# Side-chain preferences of a minibinder against 3-deoxy-manno-octulosonate cytidylyltransferase

The target is 3-deoxy-manno-octulosonate cytidylyltransferase.

Target sequence: MYNGKTIFGLVPARGGSKGLPGKNIRPLLGKPLIAWTIEQALSSKYLDRVIVSTDDEEIAEVSKKYGAKVPFVRPKELASDEAKGIDVVLHAIDWIERNNTPYDLILLLQPTSPNRISKDIDNSIELLFQKNARSIVSVCETEHHPYWSNILPHDSCMKDFIRMETMDKNRQEFPTFYRLNGAIYLAYSDYLKINKSFFGNDTFAYQMPIERSIDIDTEIDFRFAECLLRK

Starting binder: LSFRSEEEREEYEDFRDHFSDMFFVLDNSQSKRRVKMVIAIGQKRHRQELANPIVSPEVKREFSKRLAALEAVYNRVMRERFG

This is the structural model for those sequences.
């Protein structure tokens, strides 16, 4: 609870990871990947409840072992590759409202961001009230400048590849760019039900350093995250 | 890398095995930034142990060899992959 508002944490973890099979329970420095996120959430000053949305029995058992609640089985249609992340969140909100007292805020915590710390959770919650925001999403600096990226046509012609506003500039002349890092998505539950998105005019960014912004999809990502977390 | 003895090669392979996460990134990452970050972390860890007054001379010699190996691996990776 913060400023009289109730907050529940949601950790989405399906069993069918294609990039790294079983990644959510794979040991990262001796602890299952998902457990890093569960422990961060349980160590928060402000999260009132931590739940895992999963279709997988082993993920559910590991999550309970580390102190998370698993009050439902994620429907199979929401565990497919085509399932939208917002629909997983809306399902959890609907289940909580039908089975419990509604929560004012939801915090989405992807287990693929193990390098986040519990202070990032608490600071993001504080920032939402400080900005009078409807939602907070986390970002980090990007190394791939968008002005030097474009769609490549079938004929590989470069005539329209570089944007006009960047033609006479070098890297030092561009402003700093940021990317979504996937670590924090925070919003009012009623805002999400209406807007169907974490993004809108009243969304503010929580900035995170690159070393806390790893998003695990590949073996390289997993090993890199281990390097950064190793004491 | 080349080694002066079978013992040096075995020590290096033990080092690789103990830090398999670091060496996987060093061997495979196409990100110059990630390679630099991983090397810097490995170097910092071993330098901190060299500065520790309770660490034995035998252990300090091992960590000095590891630092030399990290420098050699870094220079090779930067030359061959990012040169």
């Amino acid at each position: 609870m913060y400023n009289g508002k109730t907050i529940f944490g949601l950790v989405p973890a399906r069993g069918g990871s294609k990039g790294l099979p079983g990644k959510n329970i794979r040991p990262l420095l001796g602890k299952p990947l998902i457990a890093w996120t569960i422990e961060q959430a349980l160590s928060s000053k402000y999260l009132d409840r931590v739940i895992v949305s999963t279709d997988d029995e082993e993920i559910a058992e590991v999550s309970k072992k580390y102190g998370a609640k698993v009050p439902f089985v994620r429907p199979k249609e929401l565990a497919s590759d085509e399932a939208k992340g917002i629909d997983v969140v809306l399902h959890a909100i609907d289940w909580i409202e039908r089975n419990n007292t509604p929560y004012d805020l939801i915090l989405l915590l992807q287990p693929t961001s193990p390098n986040r710390i519990s202070k990032d959770i608490d600071n993001s919650i504080e920032l939402l009230f400080q900005k009078n925001a409807r939602s907070i999403v986390s970002v980090c600096e990007t190394e791939h400048h968008p002005y030097w990226s474009n769609i490549l046509p079938h004929d590989s012609c470069m005539k329209d590849f570089i944007r006009m506003e960047t033609m006479d500039k070098n890297r030092q002349e561009f402003p700093t760019f940021y990317r979504l890092n996937g670590a924090i998505y925070l919003a009012y539950s009623d805002y999400l039900k209406i807007n169907k998105s974490f993004f809108g005019n009243d969304t503010f960014a929580y900035q995170m350093p690159i070393e806390r912004s790893i998003d695990i999809d590949t073996e390289i990502d997993f090993r890199f995250a281990e390097c950064l977390l190793r004491k | 890398l080349s080694f002066r003895s079978e013992e040096e090669r075995e020590e290096y392979e033990d080092f690789r095995d103990h830090f398999s996460d670091m060496f996987f990134v060093l061997d495979n990452s196409q990100s110059k930034r990630r390679v630099k970050m991983v090397i810097a972390i490995g170097q910092k860890r071993h330098r901190q142990e060299l500065a520790n007054p309770i660490v034995s001379p035998e252990v300090k010699r091992e960590f000095s060899k590891r630092l030399a190996a990290l420098e050699a691996v870094y220079n090779r990776v930067m030359r061959e992959r990012f040169g």

All structures and binding outcomes described here are computed predictions, with no experimental measurement behind them.

## The first helix and its adjoining loop

The model suggests that the binder mutation p.Ser29Trp leaves affinity lower than that of the parent, meaning the best design so far, here the starting sequence. Ser29 lies in the loop after the first helix and only grazes target Ile220, and the much larger indole does no more. Elsewhere, binder Asp14 and His18 engage target Arg230, while contacts from binder Asp21 and Val38 to target Cys227, and packing of binder Arg33 against target Glu143, are lost. The added bulk may shift the binder without burying useful surface.

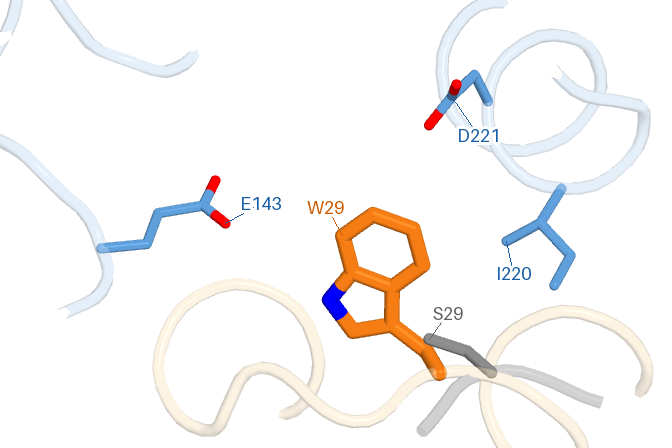
The p.Ser29Trp site, with the old side chain in gray, the new one in orange, and target Glu143, Ile220 and Asp221 in blue. These views use one predicted model apiece and draw its polar contacts as dashes; only those that persist from model to model count as bonds in the text.

The mutation p.Asp21Tyr leaves the predicted hold on the target far looser than the parent's. On the first helix, Asp21 rests against target Glu226 and Cys227 and forms a salt bridge with target Arg230. Tyrosine removes the like-charge pairing with Glu226, but it also gives up the bridge and needs more room. The variant cannot be placed reliably on the target, so either cause remains an inference.

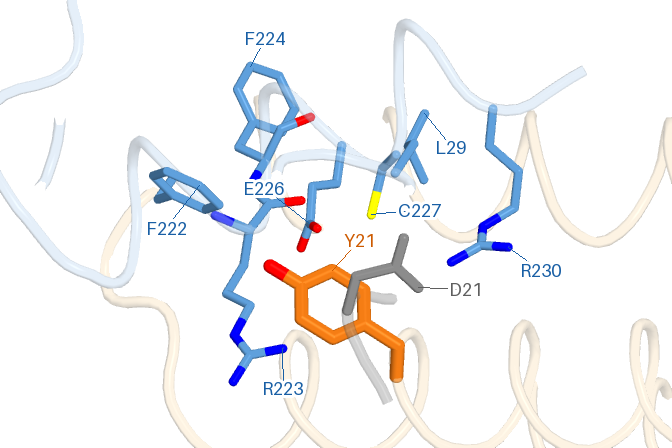
The p.Asp21Tyr variant laid onto the parent's pose, near target Arg223, Glu226, Cys227 and Arg230.

For p.Phe19Ser/p.Asp21Tyr, the binding prediction is greatly weakened relative to the parent. Binder Phe19 normally lies against target Arg230, so this design alters both an aromatic and an acidic partner of that arginine. Again no dependable pose emerges. A small serine evidently does not compensate for Tyr21, although its own effect cannot be separated.

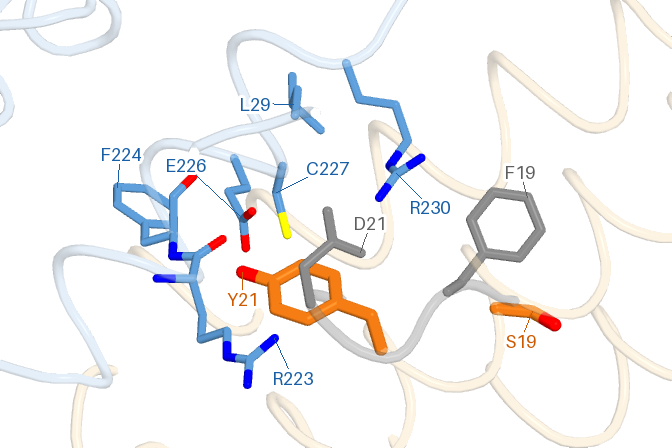
The p.Phe19Ser/p.Asp21Tyr variant superimposed on the parent's pose, with target residues including Glu226, Cys227 and Arg230.

The binder with p.Phe24Trp is predicted to be a much weaker hit than the parent. The phenyl ring of Phe24 sits against target Glu219, Ile220 and Arg223, where it can cover the isoleucine and the aliphatic parts of the charged side chains. A fused indole may be too large for this site, though the variant's placement is too uncertain to show a clash. The starting sequence remains the parent.

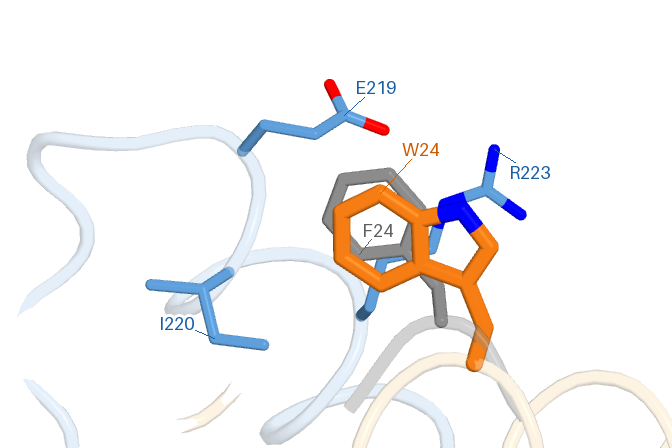
The p.Phe24Trp site with target Glu219, Ile220 and Arg223.

## Along the target's C-terminal helix

The model suggests that p.Met37Ile leaves affinity about where it was. From the binder's second helix, Met37 reaches target Glu211, Phe224 and Leu228. The shorter, branched isoleucine keeps Glu211 and Phe224 but no longer meets Leu228. Hydrophobic cover of Phe224 may therefore matter more than the full reach of methionine. The mutation is not retained.

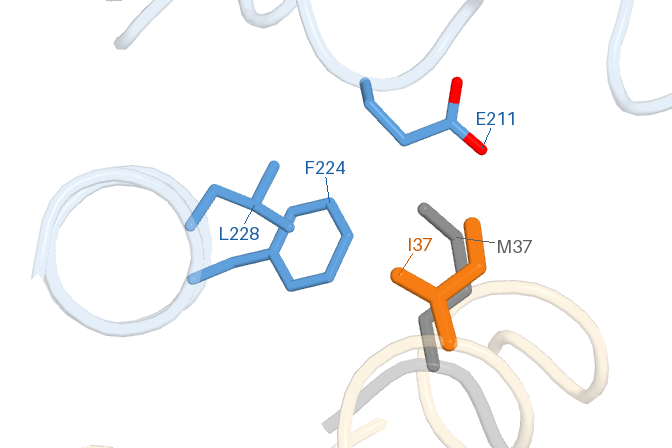
The p.Met37Ile site with target Glu211, Phe224 and Leu228.

Introducing p.Phe24Tyr leaves the modelled hold tighter than the parent's. Tyrosine meets the same target residues as phenylalanine: Glu219, Ile220 and Arg223. Unlike tryptophan, it preserves the single ring, and its hydroxyl may suit the charged surroundings. No new hydrogen bond appears, however, so the contacts do not account for the gain. This design becomes the parent.

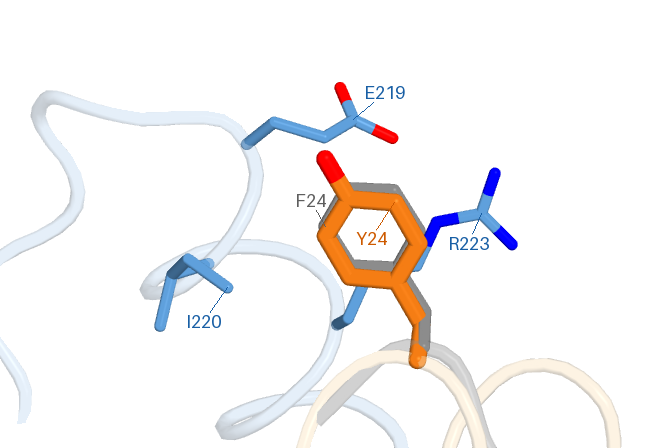
The p.Phe24Tyr site beside target Glu219, Ile220 and Arg223.

For p.Ser29Val, predicted binding is essentially unchanged relative to the new parent. Valine turns the loop's glancing approach to target Ile220 into real packing, and binder Asp14 and His18 engage target Arg230. Against this, binder Arg33 loses its salt bridge to target Glu143, and binder Asp21 and Val38 withdraw from target Glu226 and Cys227, respectively. These changes plausibly cancel, and Ser29 stays.

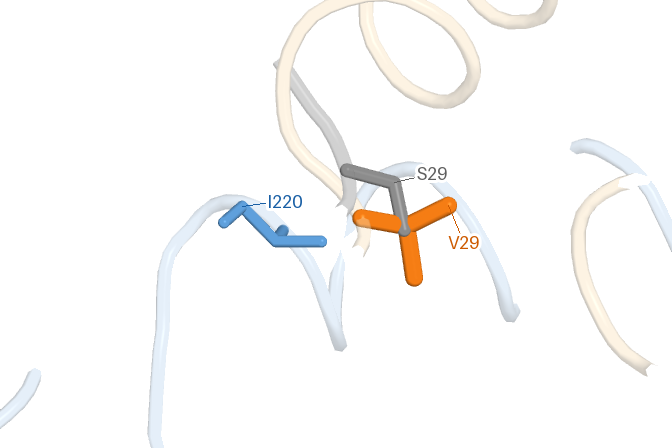
The p.Ser29Val site with target Ile220.

The binder with p.Asn28Glu/p.Ile41Val is computed to be a far weaker hit than the parent. Asn28, at the end of the first helix, brushes target Ile220, while Ile41 on the second helix leans on target Leu228. Glutamate brings negative charge toward a stretch containing target Glu219 and Asp221, and valine shortens a hydrophobic side chain. Either could be costly, but without a trustworthy pose or separate variants, neither can be singled out.

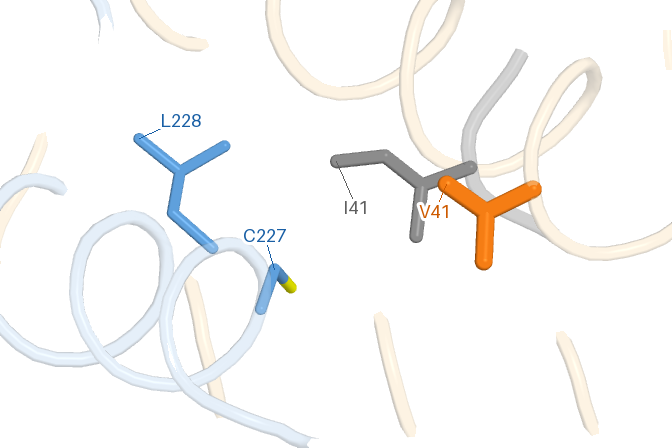
The p.Ile41Val site, with the variant laid onto the parent's pose beside target Cys227 and Leu228.

According to the model, p.Lys32Met/p.Ile41Lys leaves affinity roughly where it was. Binder position 32 has no persistent target contact with either side chain. Lys41 exchanges the packing against target Leu228 for a hydrogen bond to the backbone of target Arg230. That arginine also switches its salt bridge from binder Asp21 to Asp14, and binder His18 gains a hydrogen bond to the backbone of target Cys227. Polar contacts may thus offset lost packing at this edge of the interface. Neither mutation is carried forward.

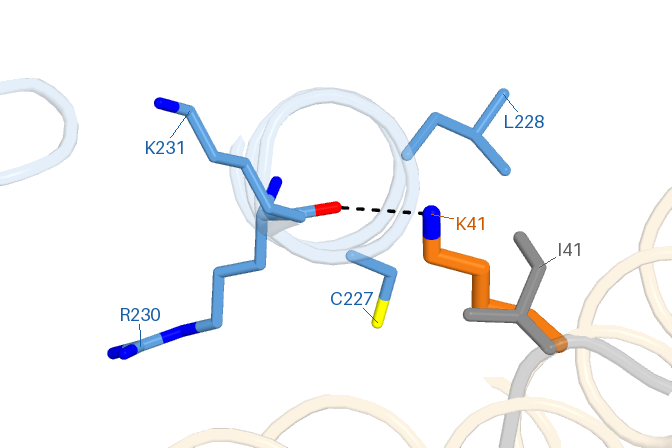
The p.Ile41Lys site with target Cys227, Leu228, Arg230 and Lys231.

## The aromatic site and the periphery

The pair p.Tyr24Phe/p.Leu50Met leaves the predicted hold tighter than the parent's. The restored Phe24 still lies against target Glu219, Ile220 and Arg223, and position 50 on the binder's second helix makes no lasting target contact before or after. Binder Asp14 gains the salt bridge to target Arg230, and binder His18 meets that arginine and the backbone of target Cys227, while binder Asp21 and Val38 lose some packing.

This design becomes the parent. It differs from the starting sequence only by Met50, yet outperforms the Tyr24 design, which points to methionine as the useful change. An effect on how the binder's helices settle is conceivable. The rearranged contacts are not a sufficient explanation, since similar ones accompany earlier designs that bring no gain.

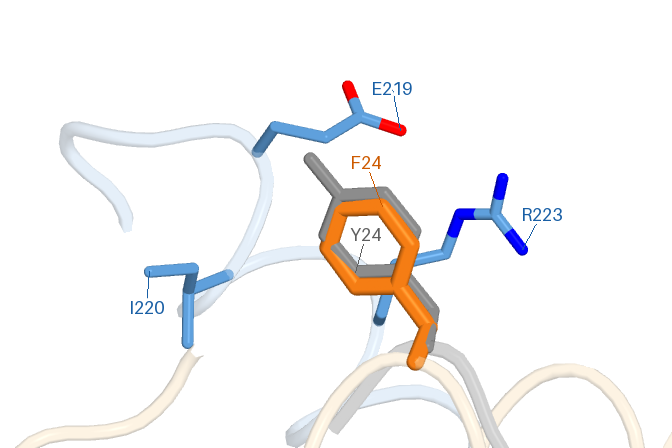
The p.Tyr24Phe site with target Glu219, Ile220 and Arg223.

For p.Asp27Arg, the binding prediction is improved relative to the parent. Neither side chain at this position, late in the first helix, keeps contact with the target, so no direct interaction explains the result. Reversing the charge might improve long-range attraction to the target's acidic residues or stabilize the binder itself. Arg27 is carried forward with Met50.

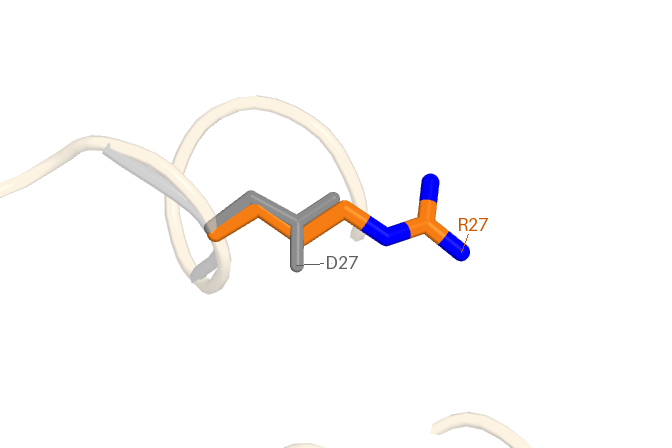
The p.Asp27Arg site, with no target residue close enough to be drawn.

## Around target Arg230 and along the binder's second helix

The binder with p.Asp14Trp is expected to be a much weaker hit than the parent. Asp14, on the first helix, forms a salt bridge with target Arg230 in the parent. Tryptophan still lies against the arginine but cannot pair with its charge, and binder Ile41 also loses contact with target Cys227. Although aromatic rings can associate favorably with arginine, a carboxylate appears to serve much better here.

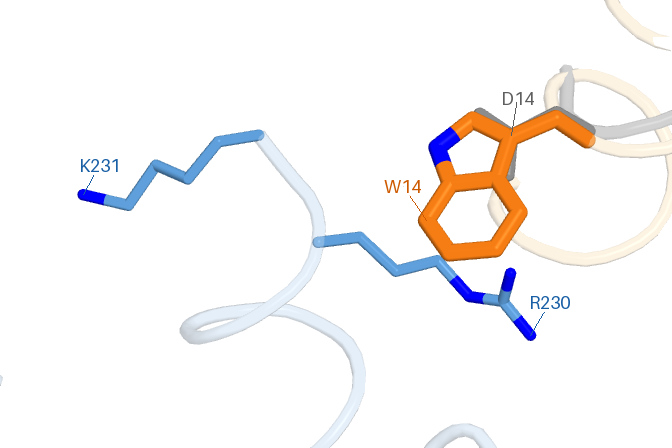
The p.Asp14Trp site with target Arg230 and Lys231.

The model suggests that p.Ile41Leu leaves affinity much as before. Both isomers rest against target Cys227 and Leu228, offering the same hydrophobic volume with different branching. This patch seems indifferent to that distinction, and the parent keeps Ile41.

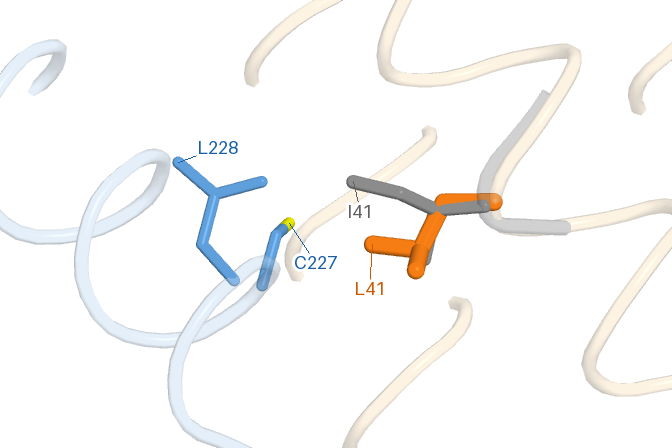
The p.Ile41Leu site with target Cys227 and Leu228.

The combination p.Asp14Trp/p.His18Glu leaves the computed hold far looser than the parent's. Trp14 again replaces the salt bridge to target Arg230 with packing alone. One helical turn along, Glu18 touches Arg230 without forming a replacement bridge, and it loses histidine's packing and backbone hydrogen bond with target Cys227. Binder Met22 and Ile41 also leave Cys227, and binder Met37 leaves target Ile210. Because Trp14 is already very damaging alone, the separate cost of Glu18 is unknown.

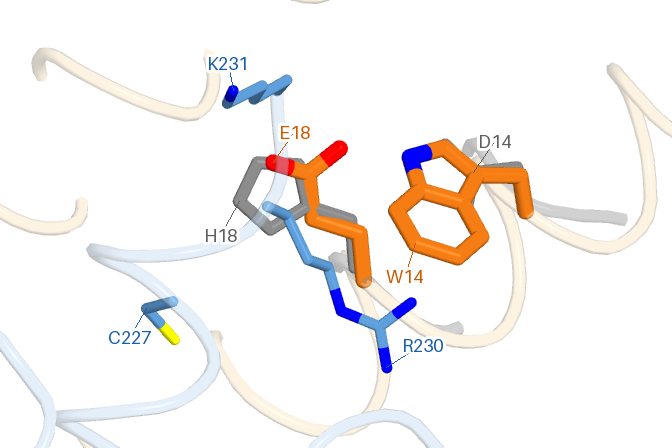
The p.Asp14Trp/p.His18Glu sites with target Cys227, Arg230 and Lys231.

For p.Ile39Leu/p.Glu49Asp, predicted binding is about the same as the parent's. Both are conservative exchanges on the second helix, at positions that do not consistently reach the target. A hydrogen bond appears between the backbone of binder Lys32 and target Glu143 but brings no evident benefit, and the mutations are not kept.

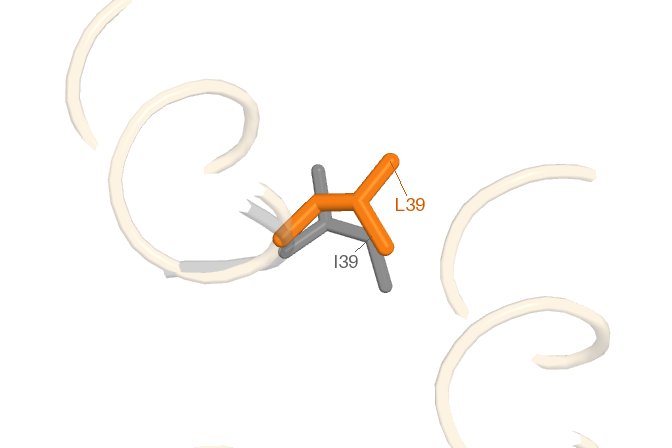
The p.Ile39Leu site, with no target residue near enough to be shown.

## The resulting interface

The best design is p.Asp27Arg/p.Leu50Met, which is predicted to bind far better than the starting sequence and has a confidently modelled interface.

Final binder: LSFRSEEEREEYEDFRDHFSDMFFVLRNSQSKRRVKMVIAIGQKRHRQEMANPIVSPEVKREFSKRLAALEAVYNRVMRERFG

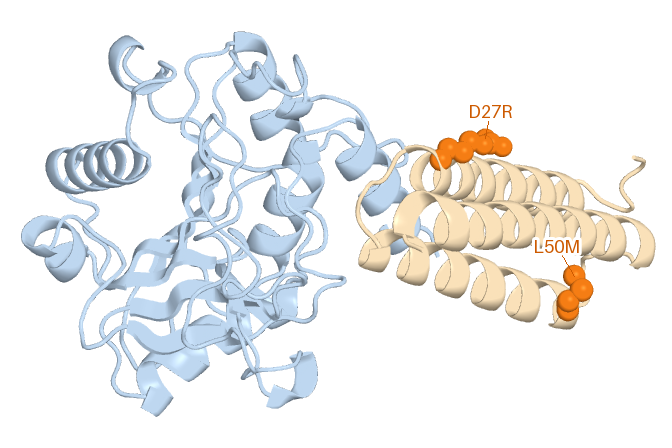
The whole final complex, with the target in pale blue, the binder in pale orange, and the side chains that differ from the start as orange spheres.

The predictions favor a binder that covers the hydrophobic face of the target's C-terminal helix. Binder Phe24 lies over target Ile220, binder Val25, Met37 and Val38 surround target Phe224, and binder Met22 and Ile41 meet target Cys227, with Ile41 extending to target Leu228. In the binder, position 24 prefers a single aromatic ring, and position 37 accepts methionine or isoleucine. Position 41 accepts isoleucine or leucine, and also lysine when tested alongside Met32.

Around this core, the predictions favor complementary polar groups. Binder Asp14 and Asp21 pair with target Arg230, Asp21 also with target Arg223, and binder Arg34 with target Asp221, while binder His18 hydrogen-bonds to the backbone of target Cys227. Binder Arg27 and Met50 are favored despite having no stable target contact. The changes to avoid, on these predictions, are large aromatics in place of binder Asp14 or Asp21, tryptophan at position 24 or 29, and the combination of Glu28 with Val41.